The starting design is a 74-residue minibinder modelled against a thioesterase family protein from Bacillaceae. Its third strand pairs with a target strand, its first helix lies against a target helix, and its N-terminal loop reaches across the neighbouring surface. All structures and binding effects described here are plausible predictions, not measurements.

Target sequence: MQTTTEIIVQEVDLDYLGHVNYNKYIAYLEQGVGDWYDGVGVSHAYLAENKIGTVLVKLEVSYLKEARLGDLLRVVTTPSKVGTKSFVMRQEIYNQRDELITESTKIFVMFNISSRKSTPVIEQIRSGFVDED

Starting binder sequence: GALFALRFDLGDPDFQRLLERLDAVLRLLRRDPRVAVTFRFEMGGAPVEVRVTAEADPDDPTSPFRFTIEFRLQ

The two are predicted to dock like this:
Amino acid sequence: MQTTTEIIVQEVDLDYLGHVNYNKYIAYLEQGVGDWYDGVGVSHAYLAENKIGTVLVKLEVSYLKEARLGDLLRVVTTPSKVGTKSFVMRQEIYNQRDELITESTKIFVMFNISSRKSTPVIEQIRSGFVDED
Amino acid sequence: GALFALRFDLGDPDFQRLLERLDAVLRLLRRDPRVAVTFRFEMGGAPVEVRVTAEADPDDPTSPFRFTIEFRLQ
Repeated sequence: MQTTTEIIVQEVDLDYLGHVNYNKYIAYLEQGVGDWYDGVGVSHAYLAENKIGTVLVKLEVSYLKEARLGDLLRVVTTPSKVGTKSFVMRQEIYNQRDELITESTKIFVMFNISSRKSTPVIEQIRSGFVDED
Repeated sequence: GALFALRFDLGDPDFQRLLERLDAVLRLLRRDPRVAVTFRFEMGGAPVEVRVTAEADPDDPTSPFRFTIEFRLQ
């Protein structure tokens, strides 16, 4: 399952030179992950009730072009790979001209919070990876 | 609780601290097209080692560039 998160670049996102602060791109990507989890039915409440979590173990980000005030950005979140206890999400940010401005890869490990041990990827997340080769 | 990875709240102080560290790394790229730093702090009450590597285009170190963040649960 692929999700798209729309963001309009706000003045609060800019540094004093008028450029989007680089750490705001990471925040945009996090909104995309949140929307993807919501799309597969993985809420904060569900994770807490089942005493499980996802641990981000690696984040790779390439900044390719800058965003500007008022740009309409599309954060596209795409499941890439799922293993027994881990999964990989790919993310891309496009501007309103369909130019790729940021790309990212995130590796998550499924985790039991109480035992602090990795655990199999839950079915809701796994179902988001089903079907596409 | 779990590491930072349940889901970041953009207002989470631990997330803001990470962003500040990343800003510091990005400033170092202005002088060196490759930077690697490691720092430790708590996220969600758990000790975490964070390793940041960043690479910039040697001809234009401000764009494009790539950085990698690795988190190790201690």

Along the paired strands, binder F65, F67, I69 and F71 make backbone hydrogen bonds with target Y63, V61, L59 and V57, respectively. Binder helix residues F15, L19, D23 and L26 cover target Y22, N23, I26, A27 and E30. Each mutant is compared with the parent sequence, meaning the best design up to that point, and mutations always refer to the binder.

The first mutant combines R7Q and F71Y, and its predicted binding is weaker. In the parent sequence, R7 forms a salt bridge with target D38 and lies against G34, Y37 and H44, while binder F71 rests on target L56 and V57. The mutant cannot be placed reliably, so its contacts are unknown. Either the lost charge or a hydroxyl added beside nonpolar residues could be responsible.

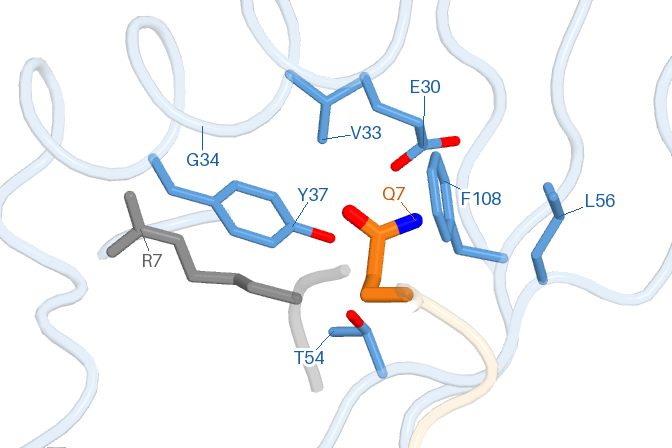
R7Q near target E30, G34, Y37 and T54, with the old side chain gray, the new one orange and target residues blue. Only one of the repeated predictions is pictured each time, with dashes for its possible hydrogen bonds; the description keeps to bonds found in a majority of the models.

With F67A, computed binding goes up sharply. The phenylalanine touches target I26 and V61; alanine gives up this packing but keeps the backbone hydrogen bond to V61. Elsewhere, binder D23 gains hydrogen bonds to the backbone of target Y22 and N23, and binder F4 reaches target V55. The ring probably crowds the interface, so that removing it lets the helix settle. F67A enters the parent sequence.

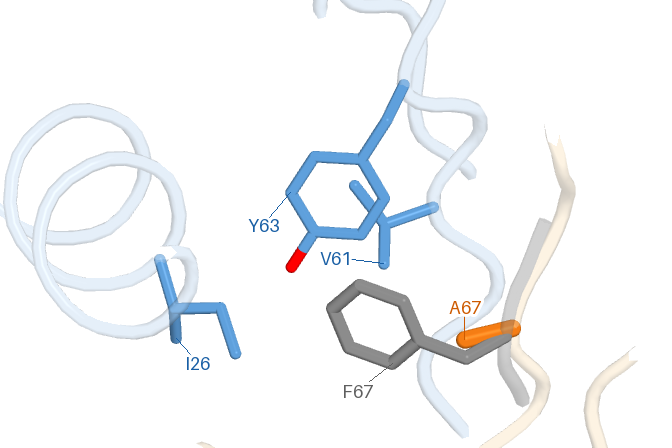
F67A beside target I26, V61 and Y63.

Pairing L6Y with D23L makes predicted binding much weaker. Tyrosine at position 6 contacts target I113 instead of L47, and leucine at 23 leans on target Y22 without the aspartate's hydrogen bonds. Binder R7 also loses its salt bridge, while binder E20 picks up target N21. This mutant alone cannot apportion the loss between its two mutations.

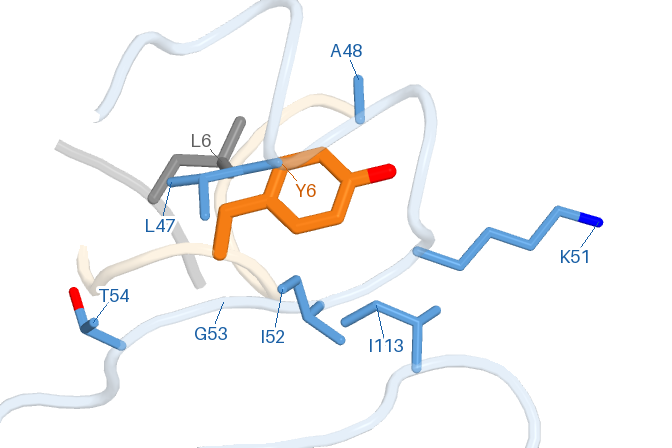
L6Y among target L47, G53, T54 and I113.

P64Y together with R66Y leaves computed binding about the same. The proline's contact with target L64 gives way to a glancing one with Y63. At binder position 66, tyrosine trades the arginine's hydrogen bond to target S62 for one to E60 and lies against both. These exchanges may simply balance, and neither mutation is kept.

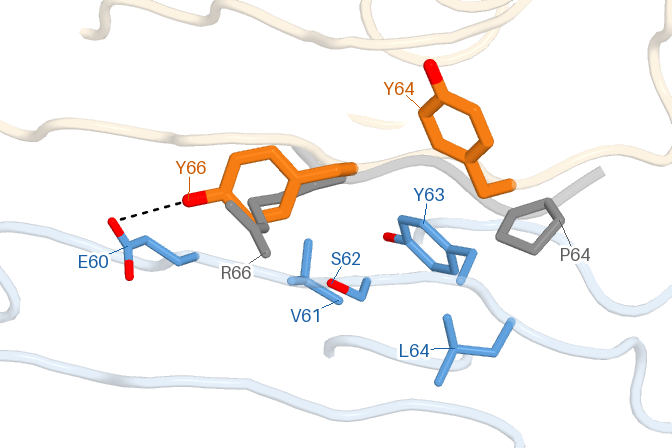
P64Y and R66Y along target residues E60 to L64.

When D23L is made alone, computed binding goes down steeply. The hydrogen bonds to the backbone of target Y22 and N23 are replaced by nonpolar contact with Y22, and the binder shifts, again bringing its E20 against target N21. Aspartate is well suited to the exposed backbone amides at the start of a helix, and in this background leucine apparently cannot repay the loss of that anchor.

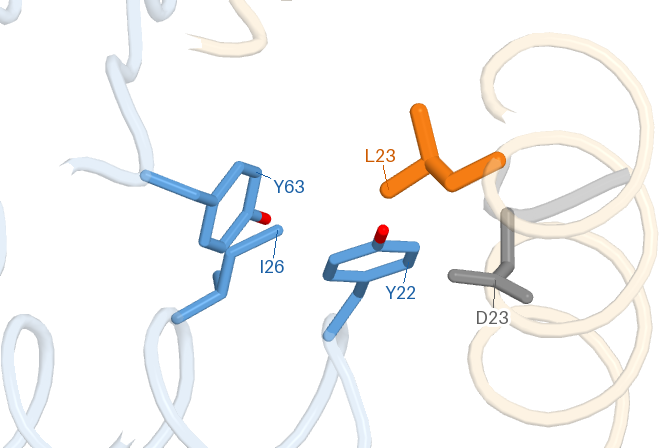
D23L near target Y22, I26 and Y63, with the old binder laid onto the new pose.

Predicted binding is stronger for the mutant carrying E20S and Q74I. Glutamate and serine at position 20 both only graze target N23, and neither residue at 74 holds a lasting contact. Binder R66 gains packing against target S62, while binder L26 loses target Y63. These small changes do not explain the gain or assign it to either mutation. Both are carried forward.

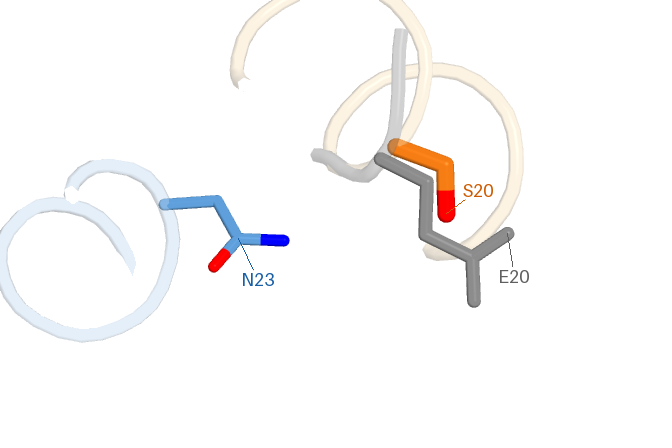
E20S next to target N23.

A5K with R7S produces no appreciable change in predicted binding. Position 5 goes from marginal contact to none that persists. Serine at 7 surrenders the arginine's salt bridge to target D38 and hydrogen bonds to G34 and H44, but bonds to target T54 through both backbone and side chain. The loop seems to have more than one workable arrangement. The parent sequence is retained.

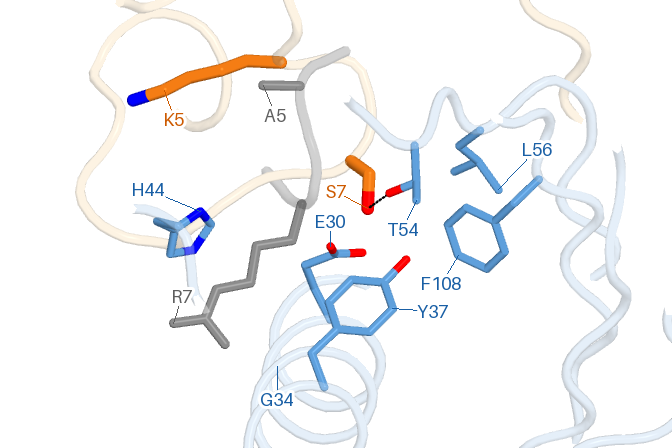
A5K and R7S with target G34, Y37, H44 and T54.

Computed binding holds level with L6Q and R7K, which are not kept. Glutamine loses the leucine's packing against target L47 and its backbone hydrogen bond to T54. Lysine preserves the positive charge at 7, yet only brushes target E30 and H44. That so many contacts can go at no evident cost suggests that this stretch of loop contributes little overall.

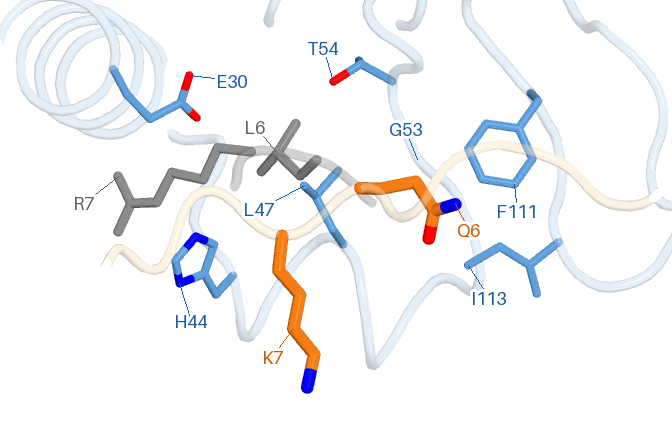
L6Q and R7K near target E30, H44, L47, T54 and I113.

For A2L combined with L22R, predicted binding is far weaker. In the parent sequence, A2 has no stable contact and L22 only skims target I26. The mutant yields no trustworthy placement, so contacts cannot explain the result. A charge replacing the helix leucine might disturb the binder's own packing, although an effect of A2L cannot be excluded.

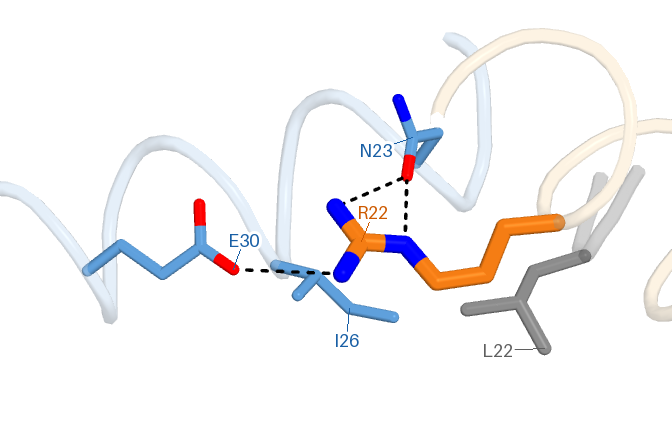
L22R beside target N23, I26 and E30.

L19Y and D23F together send computed binding down. Tyrosine at 19 keeps the leucine's packing against target N23 and I26, adds A27, and hydrogen bonds to the I26 backbone, while the bond to N23 disappears. Phenylalanine at 23 touches target N21 and N23 but cannot make the aspartate's hydrogen bonds, and binder R27 loses target Y22. Two large rings may fit this helix face poorly, though their effects are not separated.

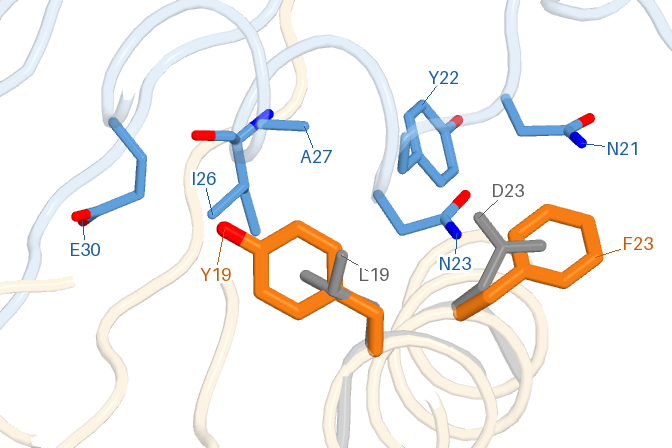
L19Y and D23F facing target N21, Y22, N23, I26 and A27.

With E70R, predicted binding is essentially unchanged. The glutamate makes only slight contact with target V57 and K58, whereas arginine lies along K58 and brings two positive charges close. Added packing may offset the repulsion, or charge may matter little here. The parent sequence keeps its glutamate.

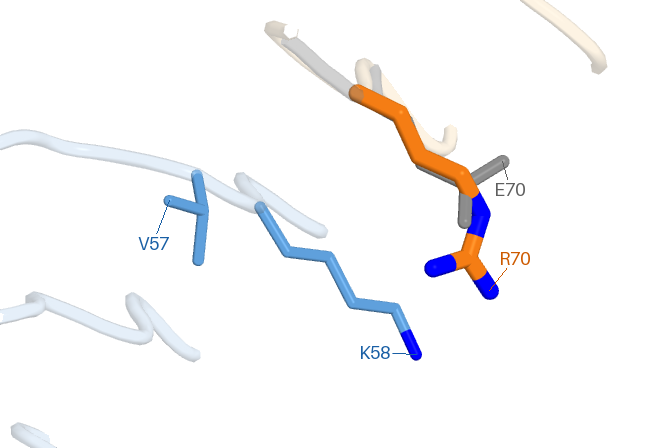
E70R beside target V57 and K58.

Computed binding stays about where it is after R66F, and the mutation is set aside. Phenylalanine rests against target S62 just as arginine does, while binder T68 loses contact with target E60. A positive charge at 66 therefore appears dispensable, despite the nearby target glutamate.

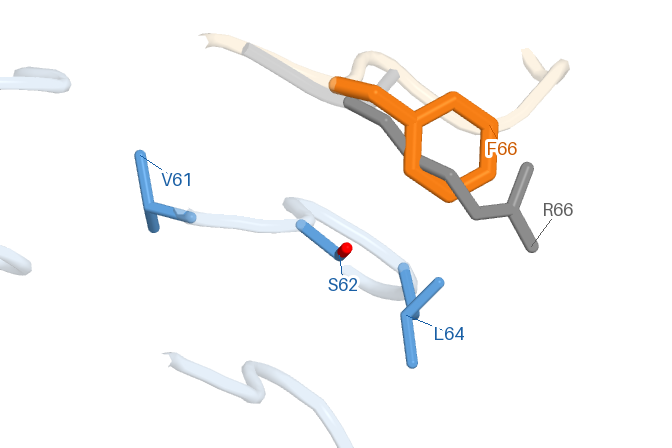
R66F near target V61, S62 and L64.

The mutant with A5S and E70F matches the parent sequence in predicted binding and does not replace it. Serine, like alanine, stays at the fringe of the interface near target T54. Phenylalanine at 70 lies against target K58, whose long hydrocarbon stem can accommodate a ring. Acidic, basic and aromatic residues thus all seem acceptable at this position.

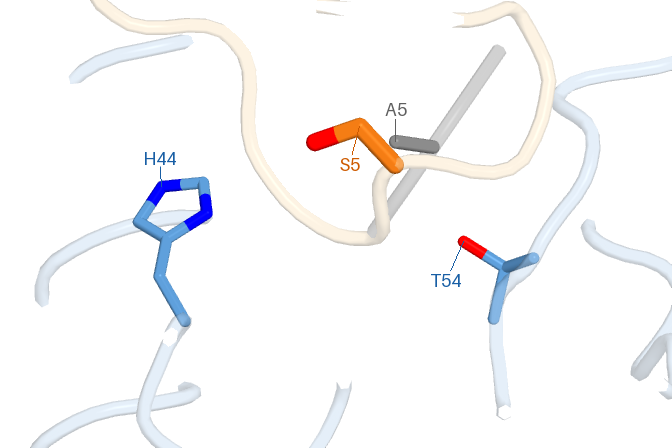
A5S with target H44 and T54.

L6K makes no clear difference to computed binding and is not retained. The leucine's contact with target L47 and backbone hydrogen bond to T54 are lost, and lysine finds no regular partner. The charged side chain presumably stays in solvent, consistent with a minor role for position 6.

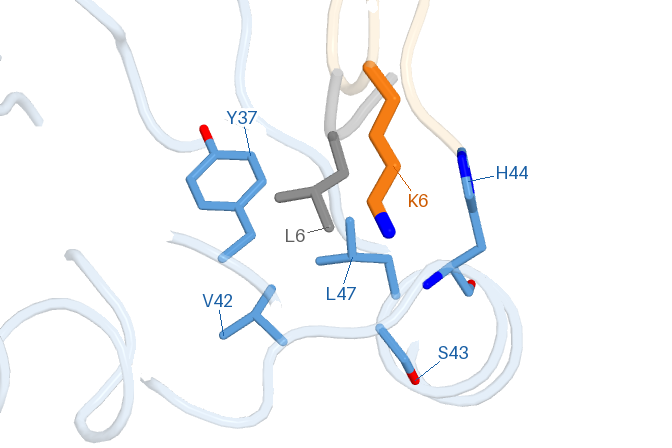
L6K near target Y37, H44 and L47, with the old binder laid onto the new pose.

Combining D23L with R66I makes predicted binding stronger. Leucine again forfeits the aspartate's hydrogen bonds, but now nestles against target N21, Y22 and N23, where earlier it reaches only Y22. Isoleucine, a branched residue suited to strands, contacts target E60 as well as S62. This mutant differs from the single D23L mutant by E20S, Q74I and R66I, so the reversal cannot be traced to one change. One possibility is that the smaller binder S20 leaves target N21 free for the leucine. Both mutations join the parent sequence.

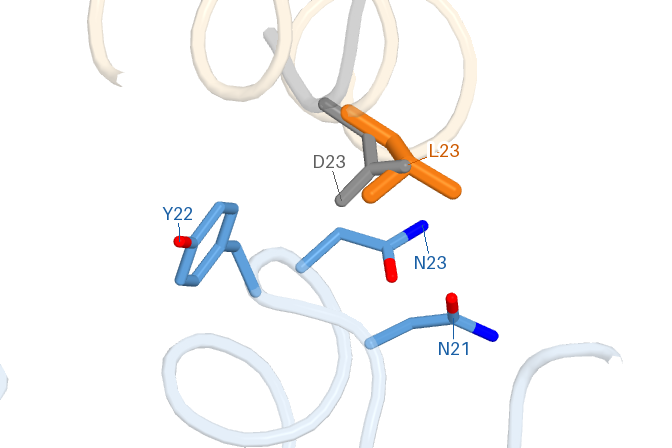
D23L against target N21, Y22 and N23.

With F65R, computed binding goes down by a large margin. The phenylalanine lies against target Y22 and Y63, whereas arginine retains only the backbone hydrogen bond to Y63. The binder moves, its L23 and R30 leaving target Y22 and its L10 leaving target A27. The ring probably ties strand and helix into one nonpolar cluster that a charged side chain cannot sustain, and F65 is kept.

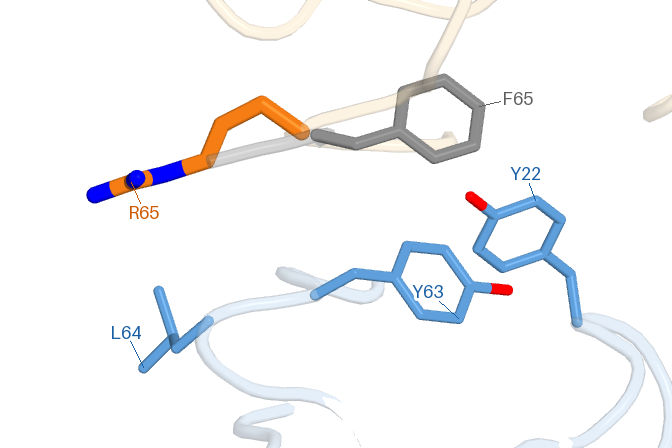
F65R beside target Y22, Y63 and L64.

The best design overall carries E20S, D23L, R66I, F67A and Q74I. Its predicted binding is much stronger than that of the starting design, and its interface is modelled with confidence.

Its sequence is: GALFALRFDLGDPDFQRLLSRLLAVLRLLRRDPRVAVTFRFEMGGAPVEVRVTAEADPDDPTSPFIATIEFRLI

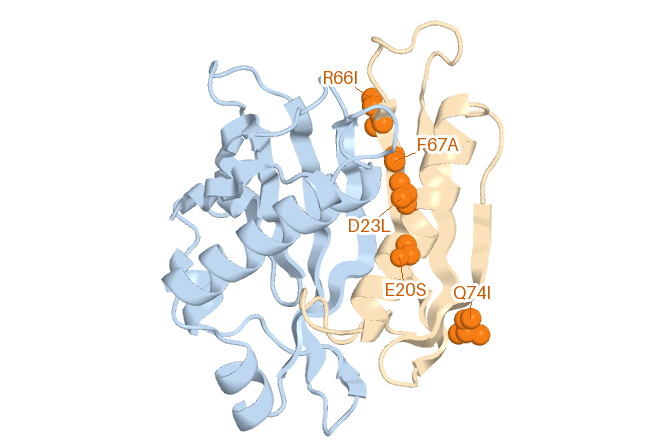
The whole final complex, with the target pale blue, the binder pale orange and side chains that differ from the start as orange spheres.

The predictions favor a binder that pairs its backbone with the target strand from V57 to Y63 and covers the adjoining helix with nonpolar side chains. On the binder strand, the clearest preferences are phenylalanine at 65, against target Y22 and Y63, and a small residue at 67, facing target V61. Binder I69 and F71 continue the hydrophobic row, although neither is varied alone. On the binder helix, L19, L23 and L26 cover target N21, Y22, N23 and I26. Position 23 depends on context: leucine is favored in the company of binder S20, I66 and I74, while hydrogen-bonding aspartate fares far better without them.

Binder positions 5 to 7, 66 and 70 accept several kinds of side chain, and their salt bridges appear optional. The predictions argue against a bulky ring at 67 and arginine at 65. Less certainly, because each appears only in a double mutant, they also disfavor arginine at 22, aromatic residues at 19 and 23, and tyrosine at 71.